# Interface substitutions in a minibinder against a bacterial FinO-like protein

The target was the bacterial fertility inhibition FinO-like protein.

Target sequence: MPVVGKMEVIIKISEFPEDVKTITNNWKEFVVEADGKQITITAKPKMFNKIEQAKQQFPQWVAAINGKIGDMDEKGFSLVDASIQVFEKKPKPEAATQLAS

Starting binder sequence: SVRVLTMTRDEAESLIKDVLKKPDAFSIREDGRLYVFADDGRIYVVEIDKNGNAIVYIYDPNDPRADEIIEEVFFN

A model of the two together, with the target as the first chain:
Amino acid sequence: MPVVGKMEVIIKISEFPEDVKTITNNWKEFVVEADGKQITITAKPKMFNKIEQAKQQFPQWVAAINGKIGDMDEKGFSLVDASIQVFEKKPKPEAATQLAS
Amino acid sequence: SVRVLTMTRDEAESLIKDVLKKPDAFSIREDGRLYVFADDGRIYVVEIDKNGNAIVYIYDPNDPRADEIIEEVFFN
Repeated sequence: MPVVGKMEVIIKISEFPEDVKTITNNWKEFVVEADGKQITITAKPKMFNKIEQAKQQFPQWVAAINGKIGDMDEKGFSLVDASIQVFEKKPKPEAATQLAS
Repeated sequence: SVRVLTMTRDEAESLIKDVLKKPDAFSIREDGRLYVFADDGRIYVVEIDKNGNAIVYIYDPNDPRADEIIEEVFFN
């Protein structure tokens, strides 16, 4: 008998996903490839907007995407109702210090 | 700002569990430290000292040292 555990999954992406679909209730659905698996991610509009804002505002960024694993098949699995945080790569401060009058 | 707190492991676990109750919060364990990214932009870094106590560093989102942590964890 297997023991009962809890799985935590964080998927990191640094590029805007391709072929984003709008599904029921304006949720967004997109697929990423991670470690050879296809991960189908659904997220509320407010969560997905964080990635949209990152693409518009930052030259380099990462989205950390987490959620509960849903349906699984031979290709991969789903993350339903994902939570998303975005982090920008900020320029190093030493380049900004000498332009005072 | 950065706040540094020393507490028991149980106290730190309770604090971190409260932070992780928020839907956007998550944690990453790396290099013997636990990094917790709260939904409000605060970052908690938890280390265990030689005596088994927890040292908790709390970085405000606008502190430059928070940016250094983000660079180290996500862009290094």

All structures and effects described here were computed by structure prediction, and none was confirmed by experiment.

## Helix 2 and the binder's sheet

Design 1 examined F75N in helix 2 of the binder, where the phenylalanine lay against target residues W61, V62, E88 and K89. Predicted binding was greatly diminished, and the variant could not be placed on the target with confidence. A small, polar amide probably could not replace a ring in this partly hydrophobic site.

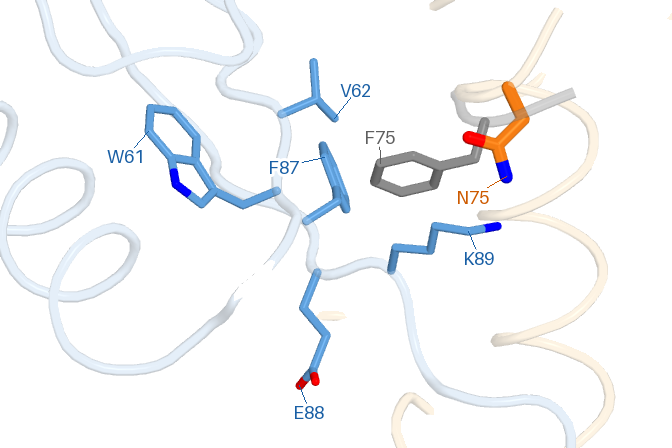
F75N laid onto the parent's pose, with the old side chain in gray, the new one in orange and target W61, V62, F87, E88 and K89 in blue. These views use one predicted model apiece and draw its polar contacts as dashes; the description keeps to bonds found in a majority of the models.

Design 2 carried F74Y, adding a hydroxyl to a ring that contacted target K12, V62 and F87. The variant was predicted to bind far less strongly, and no reliable complex emerged. The site may have lacked either room or a hydrogen-bond partner for the hydroxyl.

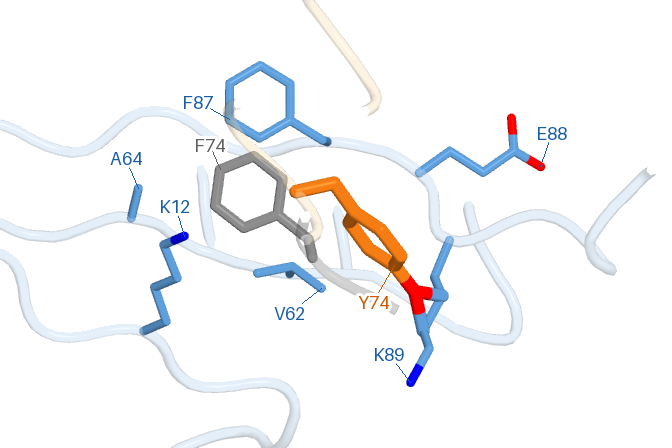
F74Y with target K12, V62, A64 and F87.

Design 3 introduced F26E in strand 2, where the ring rested on target I10, A64, Q85 and F87. The modelled association was far weaker than in the parent sequence, and its geometry was uncertain. Burying a carboxylate against this largely nonpolar surface would be costly, which likely accounted for the loss.

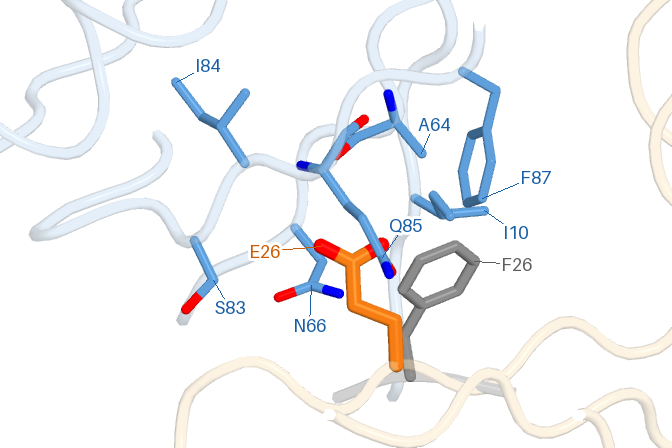
F26E with target I10, A64, Q85 and F87.

Design 4 combined L34R in strand 3 with E71Y in helix 2. Binder L34 had no steady target contact, whereas E71 formed a salt bridge with target K89. Predicted binding was essentially unaffected, and neither substitution was kept. The arginine only grazed target E8, and the tyrosine leaned on target P93. Packing a ring against proline may have offset the lost salt bridge, although the two substitutions were not separated here.

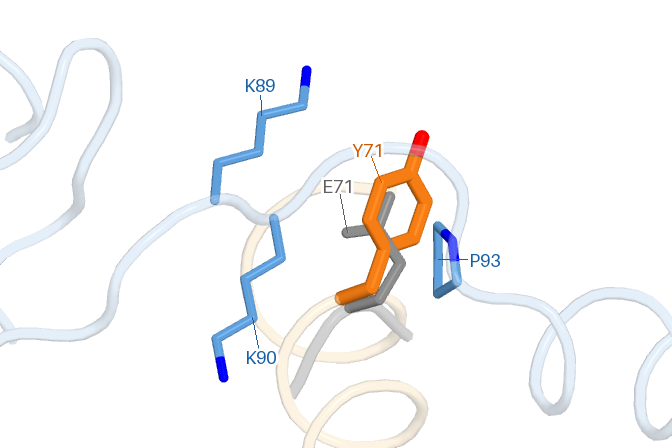
E71Y with target K89, K90 and P93.

## The end of helix 2 and the loop before strand 2

Design 5 carried F75M, placing a flexible, nonpolar side chain where the ring had met target W61, V62, E88 and K89. The variant was expected to bind far less strongly, and it had no well-defined position on the target. Hydrophobicity alone thus seemed insufficient, suggesting that the flat, rigid shape of phenylalanine mattered.

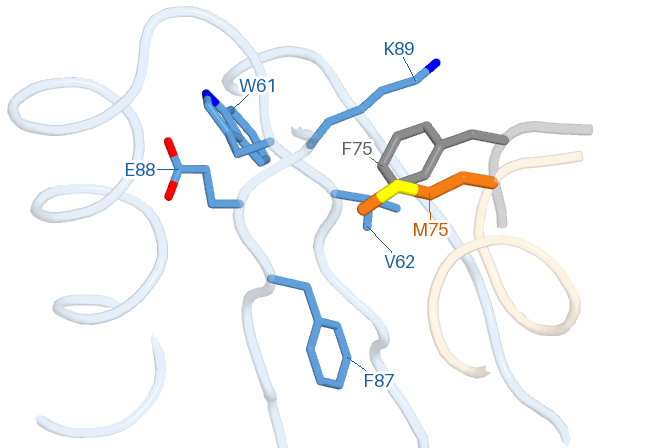
F75M with target W61, V62, F87, E88 and K89.

Design 6 paired F37L with F75T. Binder F37, in strand 3, touched target F87 and made a backbone hydrogen bond to target Q85, while F75 occupied the site beside target W61 and V62. The computed interaction was far weaker than in the parent sequence, with no dependable binding mode. Threonine probably covered too little of that site, but the loss of the F37 ring could also have contributed.

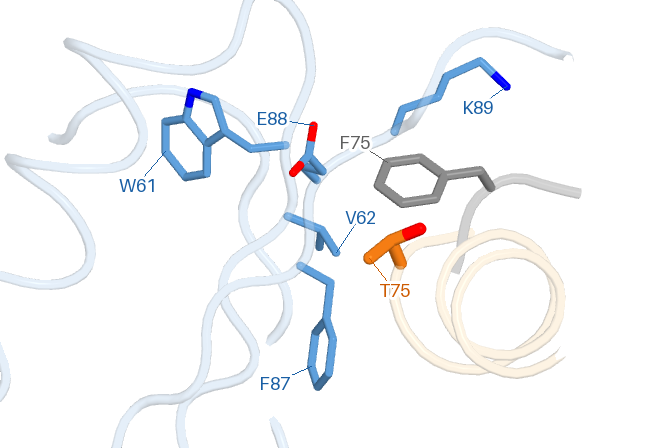
F75T laid onto the parent's pose, with target W61, V62, E88 and K89.

Design 7 examined P23L with F75Y. Binder P23, in the loop, made a backbone hydrogen bond to target S83, and F75 contacted target W61, V62, E88 and K89. Predicted binding was sharply diminished, and the binder's placement was unresolved. Since tyrosine kept the ring, either its hydroxyl was poorly accommodated or the loop depended on the rigidity of proline, and possibly both.

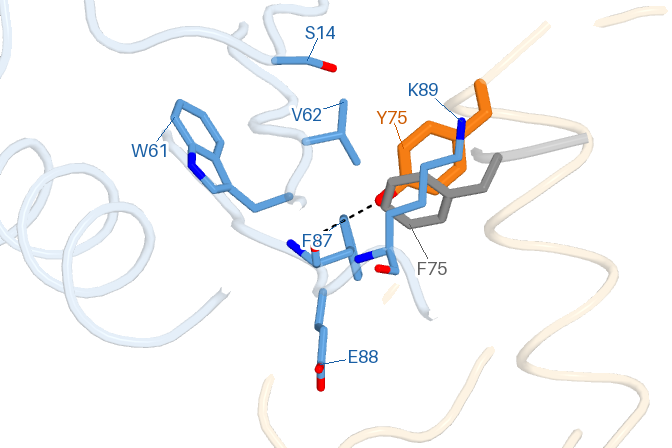
F75Y with target S14, W61, V62, E88 and K89.

Design 8 combined D24N with F75D. Binder D24 lay against target M47, formed a salt bridge with target K50 and made a backbone hydrogen bond to target Q85; F75 sat between target W61, V62, E88 and K89. The variant was predicted to bind far less strongly and gave no trustworthy complex. Both changes were plausibly harmful, as one removed the charge paired with target K50 and the other put an acid near target E88.

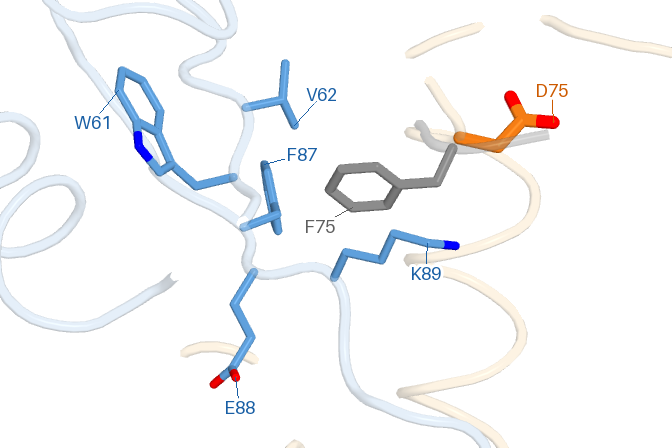
F75D laid onto the parent's pose, with target W61, V62, E88 and K89.

Design 9 introduced P23Y and I28L. Binder P23 was hydrogen-bonded through the backbone to target S83, and I28, in strand 2, only brushed target K12. The modelled association was weaker than in the parent sequence, and the new contacts could not be established. Replacing proline may have loosened the loop, though an effect of I28L could not be excluded.

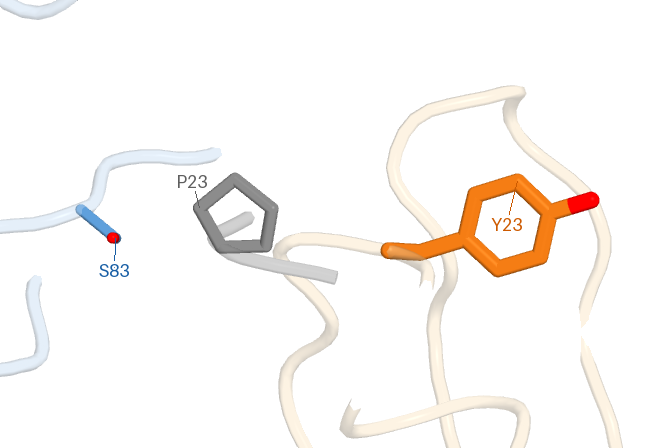
P23Y laid onto the parent's pose, with target S83.

Design 10 examined A25G with F75L. Binder A25 made marginal contact with target Q85, while F75 lay against target W61, V62, E88 and K89. Computed binding was greatly diminished, with no convincing docked arrangement. Leucine, like methionine, may have been a poor match for a site suited to a flat ring, and glycine may also have made the loop more flexible.

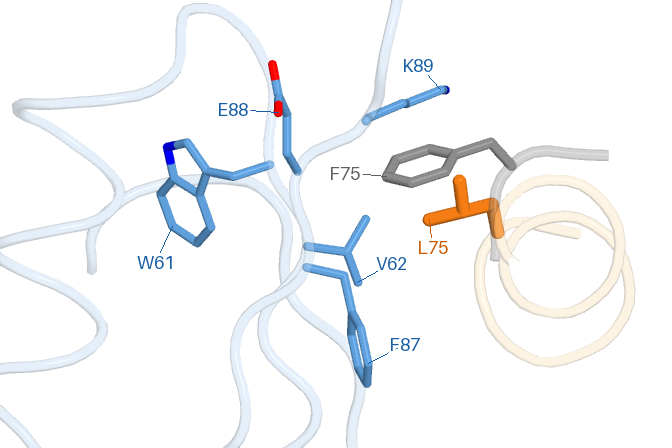
F75L with target W61, V62, F87, E88 and K89.

Design 11 paired E71M with F74V, replacing the salt-bridge partner of target K89 and the ring that met target K12, V62 and F87. The variant was expected to bind less strongly, and its orientation on the target was uncertain. Valine was probably too short to fill the space left by the ring, although the lost charge may have shared in the effect. The starting sequence remained the parent.

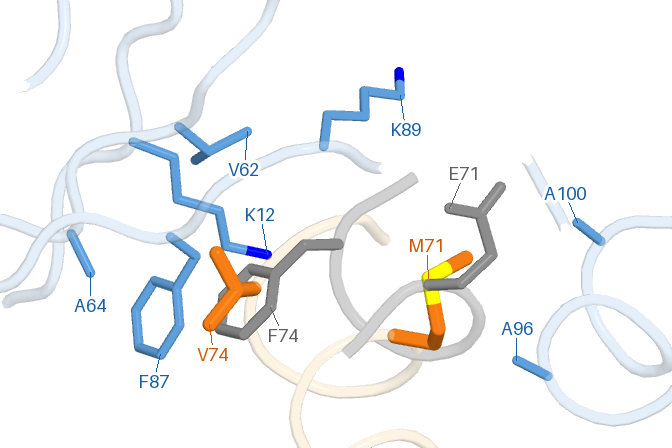
F74V and E71M with target K12, V62, A64, F87 and K89.

## Strand 2 and the contact face of helix 2

Design 12 introduced F26I and I28F in strand 2. Binder F26 rested on target I10, A64, Q85 and F87, while I28 scarcely reached target K12. The predicted interaction was far stronger than in the parent sequence, and this design became the new parent.

Binder I26 lay against target A64, N66, S83, I84 and Q85, and F28 took over the contact with target I10. Binder S27 also gained a backbone hydrogen bond to target N66, and F74 gained contact with target A64. A β-branched residue favors strand geometry, and moving the bulky ring two positions along may have let strand 2 settle closer to the target. Neither substitution was tested alone, so the gain belonged to the pair.

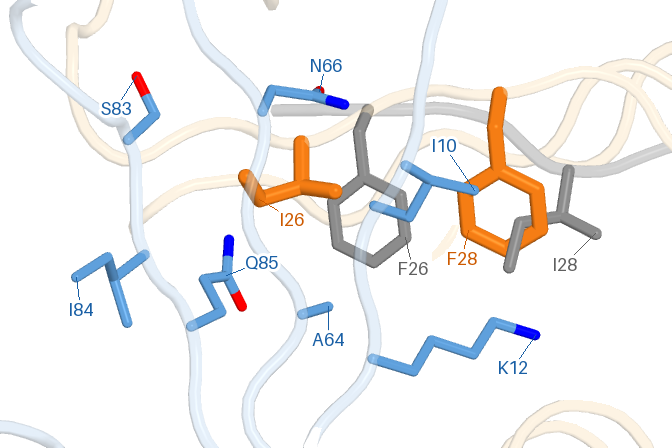
F26I and I28F with target I10, A64, N66, S83, I84 and Q85.

Design 13 examined E71Y with F75R on the new parent sequence. Binder E71 packed and formed a salt bridge with target K89, and F75 contacted target W61, V62, F87, E88 and K89. Predicted binding was severely diminished, and no reliable complex was obtained. Arginine was the likelier cause, since it brought a positive charge to a partly hydrophobic site beside target K89, whereas E71Y had been tolerated in design 4.

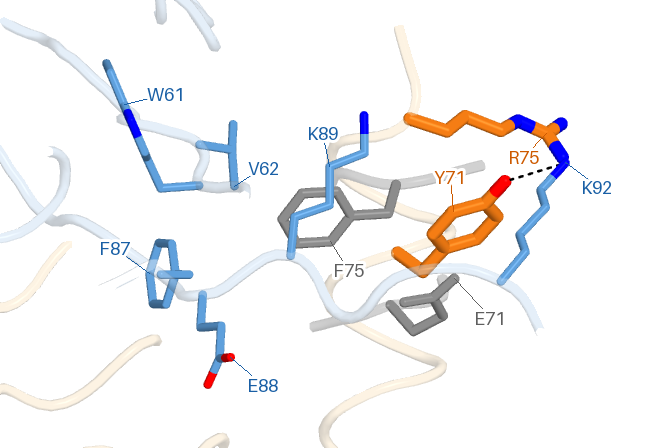
F75R and E71Y with target W61, V62, F87, E88, K89 and K92.

Design 14 combined A25E with I26P. Binder A25 lightly touched target S83 and Q85, and I26 was seated among target A64, N66, S83, I84 and Q85. The variant was predicted to bind far less strongly and could not be positioned with confidence. Proline lacks a backbone NH and fits poorly in strands, so it probably distorted this segment; the contribution of the glutamate was unknown.

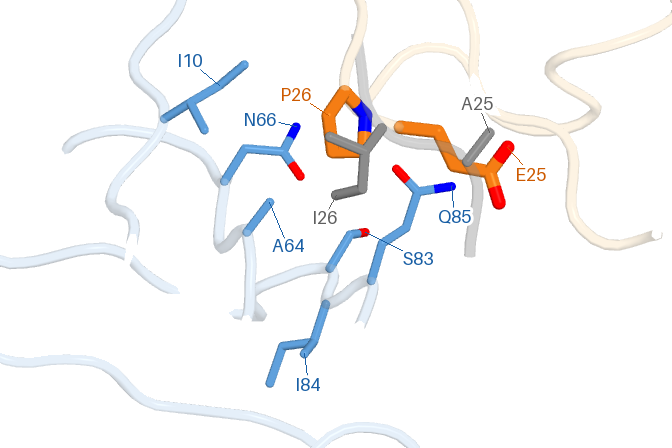
I26P and A25E with target A64, N66, S83, I84 and Q85.

Design 15 carried F28Y, altering the ring that rested on target I10. The modelled association was weaker than in the parent sequence. Tyrosine kept that contact, while binder P23 gained contact with target M47 and binder D67 lost its packing against target K90. These shifts did not clearly explain the result, although a hydroxyl may have been unfavorable beside a nonpolar side chain.

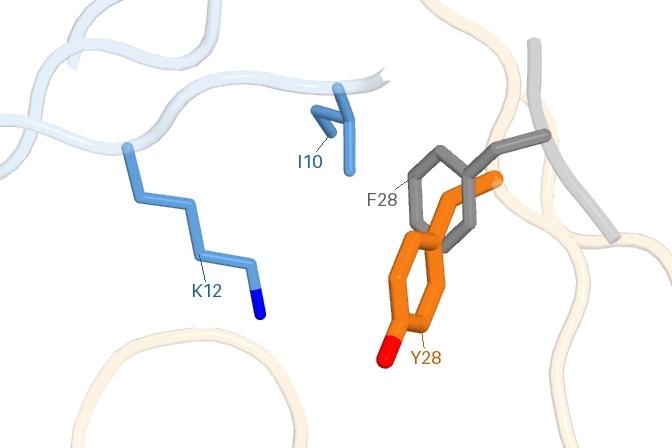
F28Y with target I10 and K12.

Design 16 examined I26L with I70V. Binder I26 contacted target A64, N66, S83, I84 and Q85, and I70, in helix 2, touched target F87. Computed binding was greatly diminished. Valine still reached target F87, but leucine now lay against target I10, A64 and Q85, and the hydrogen bond from binder S27 to target N66 was lost. This resembled the starting arrangement with F26, suggesting that β-branching helped seat the strand, although the smaller residue at position 70 may also have mattered.

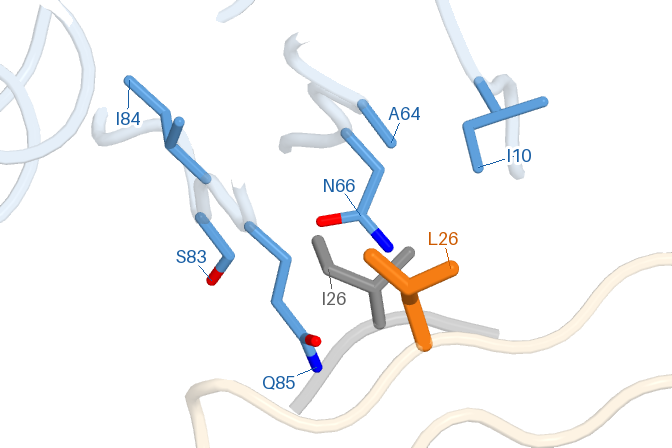
I26L with target I10, A64, N66, S83, I84 and Q85.

Design 17 introduced E71Y alone, replacing the glutamate that packed and formed a salt bridge with target K89. The variant was predicted to bind more strongly, and the substitution was kept. Tyrosine lay against target K92 and P93, and binder E68 also gained contact with target P93, while binder D67 lost its packing against target K90. Contact of the ring with proline and the aliphatic part of lysine apparently outweighed the salt bridge. The lack of a gain in design 4 could have reflected either L34R or the earlier strand 2 sequence.

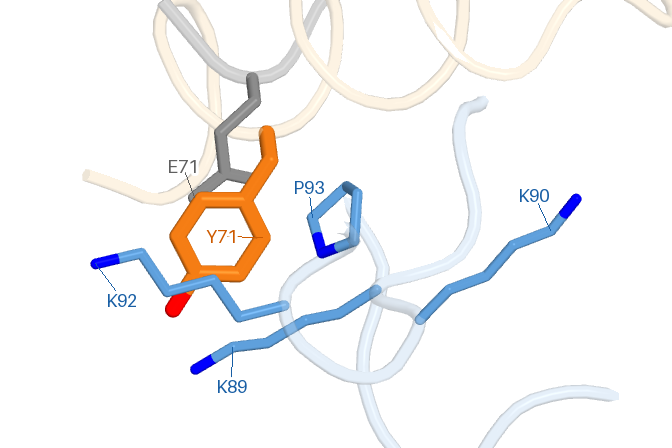
E71Y with target K89, K90, K92 and P93.

## The interface as a whole

The best design overall was design 17, which carried F26I, I28F and E71Y and was predicted to bind far more strongly than the starting sequence, with a confidently modelled interface.

Final binder sequence: SVRVLTMTRDEAESLIKDVLKKPDAISFREDGRLYVFADDGRIYVVEIDKNGNAIVYIYDPNDPRADEIIYEVFFN

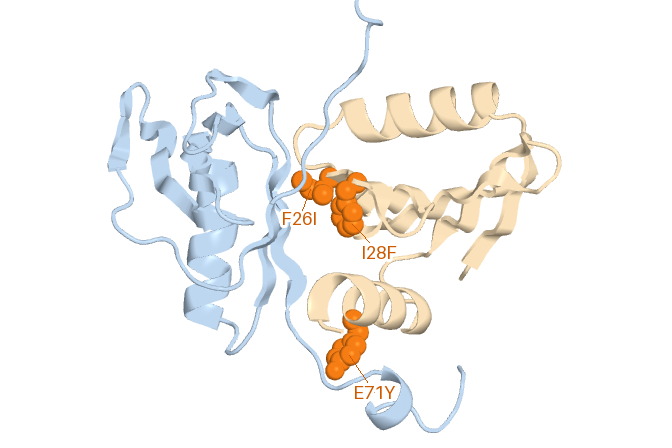
The final complex, with the target in pale blue, the binder in pale orange and the side chains that differ from the start as orange spheres.

The predictions favored a binder that covered the target's strands around W61, V62, A64 and F87 with nonpolar side chains. Binder F74 and F75 appeared central, with F37 and I70 also resting on target F87. Every design that replaced F74 or F75 fared worse. Single substitutions argued against asparagine or methionine at position 75 and tyrosine at position 74, while the other replacements came with a second change.

In strand 2, the predictions favored the β-branched I26 together with F28 on target I10, an arrangement accompanied by a backbone hydrogen bond from binder S27 to target N66. Further backbone hydrogen bonds linked binder P23 to target S83, and binder D24, F37 and A38 to target Q85. Binder D24, E30 and D67 formed salt bridges with target K50, K12 and K90, respectively, though none was tested in isolation. At position 71, with I26 and F28 in place, tyrosine against target K92 and P93 was preferred to glutamate.

The predictions disfavored an acid at binder position 26 and a hydroxyl on the ring at position 28. Less directly, through paired substitutions, they also argued against proline or leucine at position 26 and against altering the binder's loop at positions 23 to 25.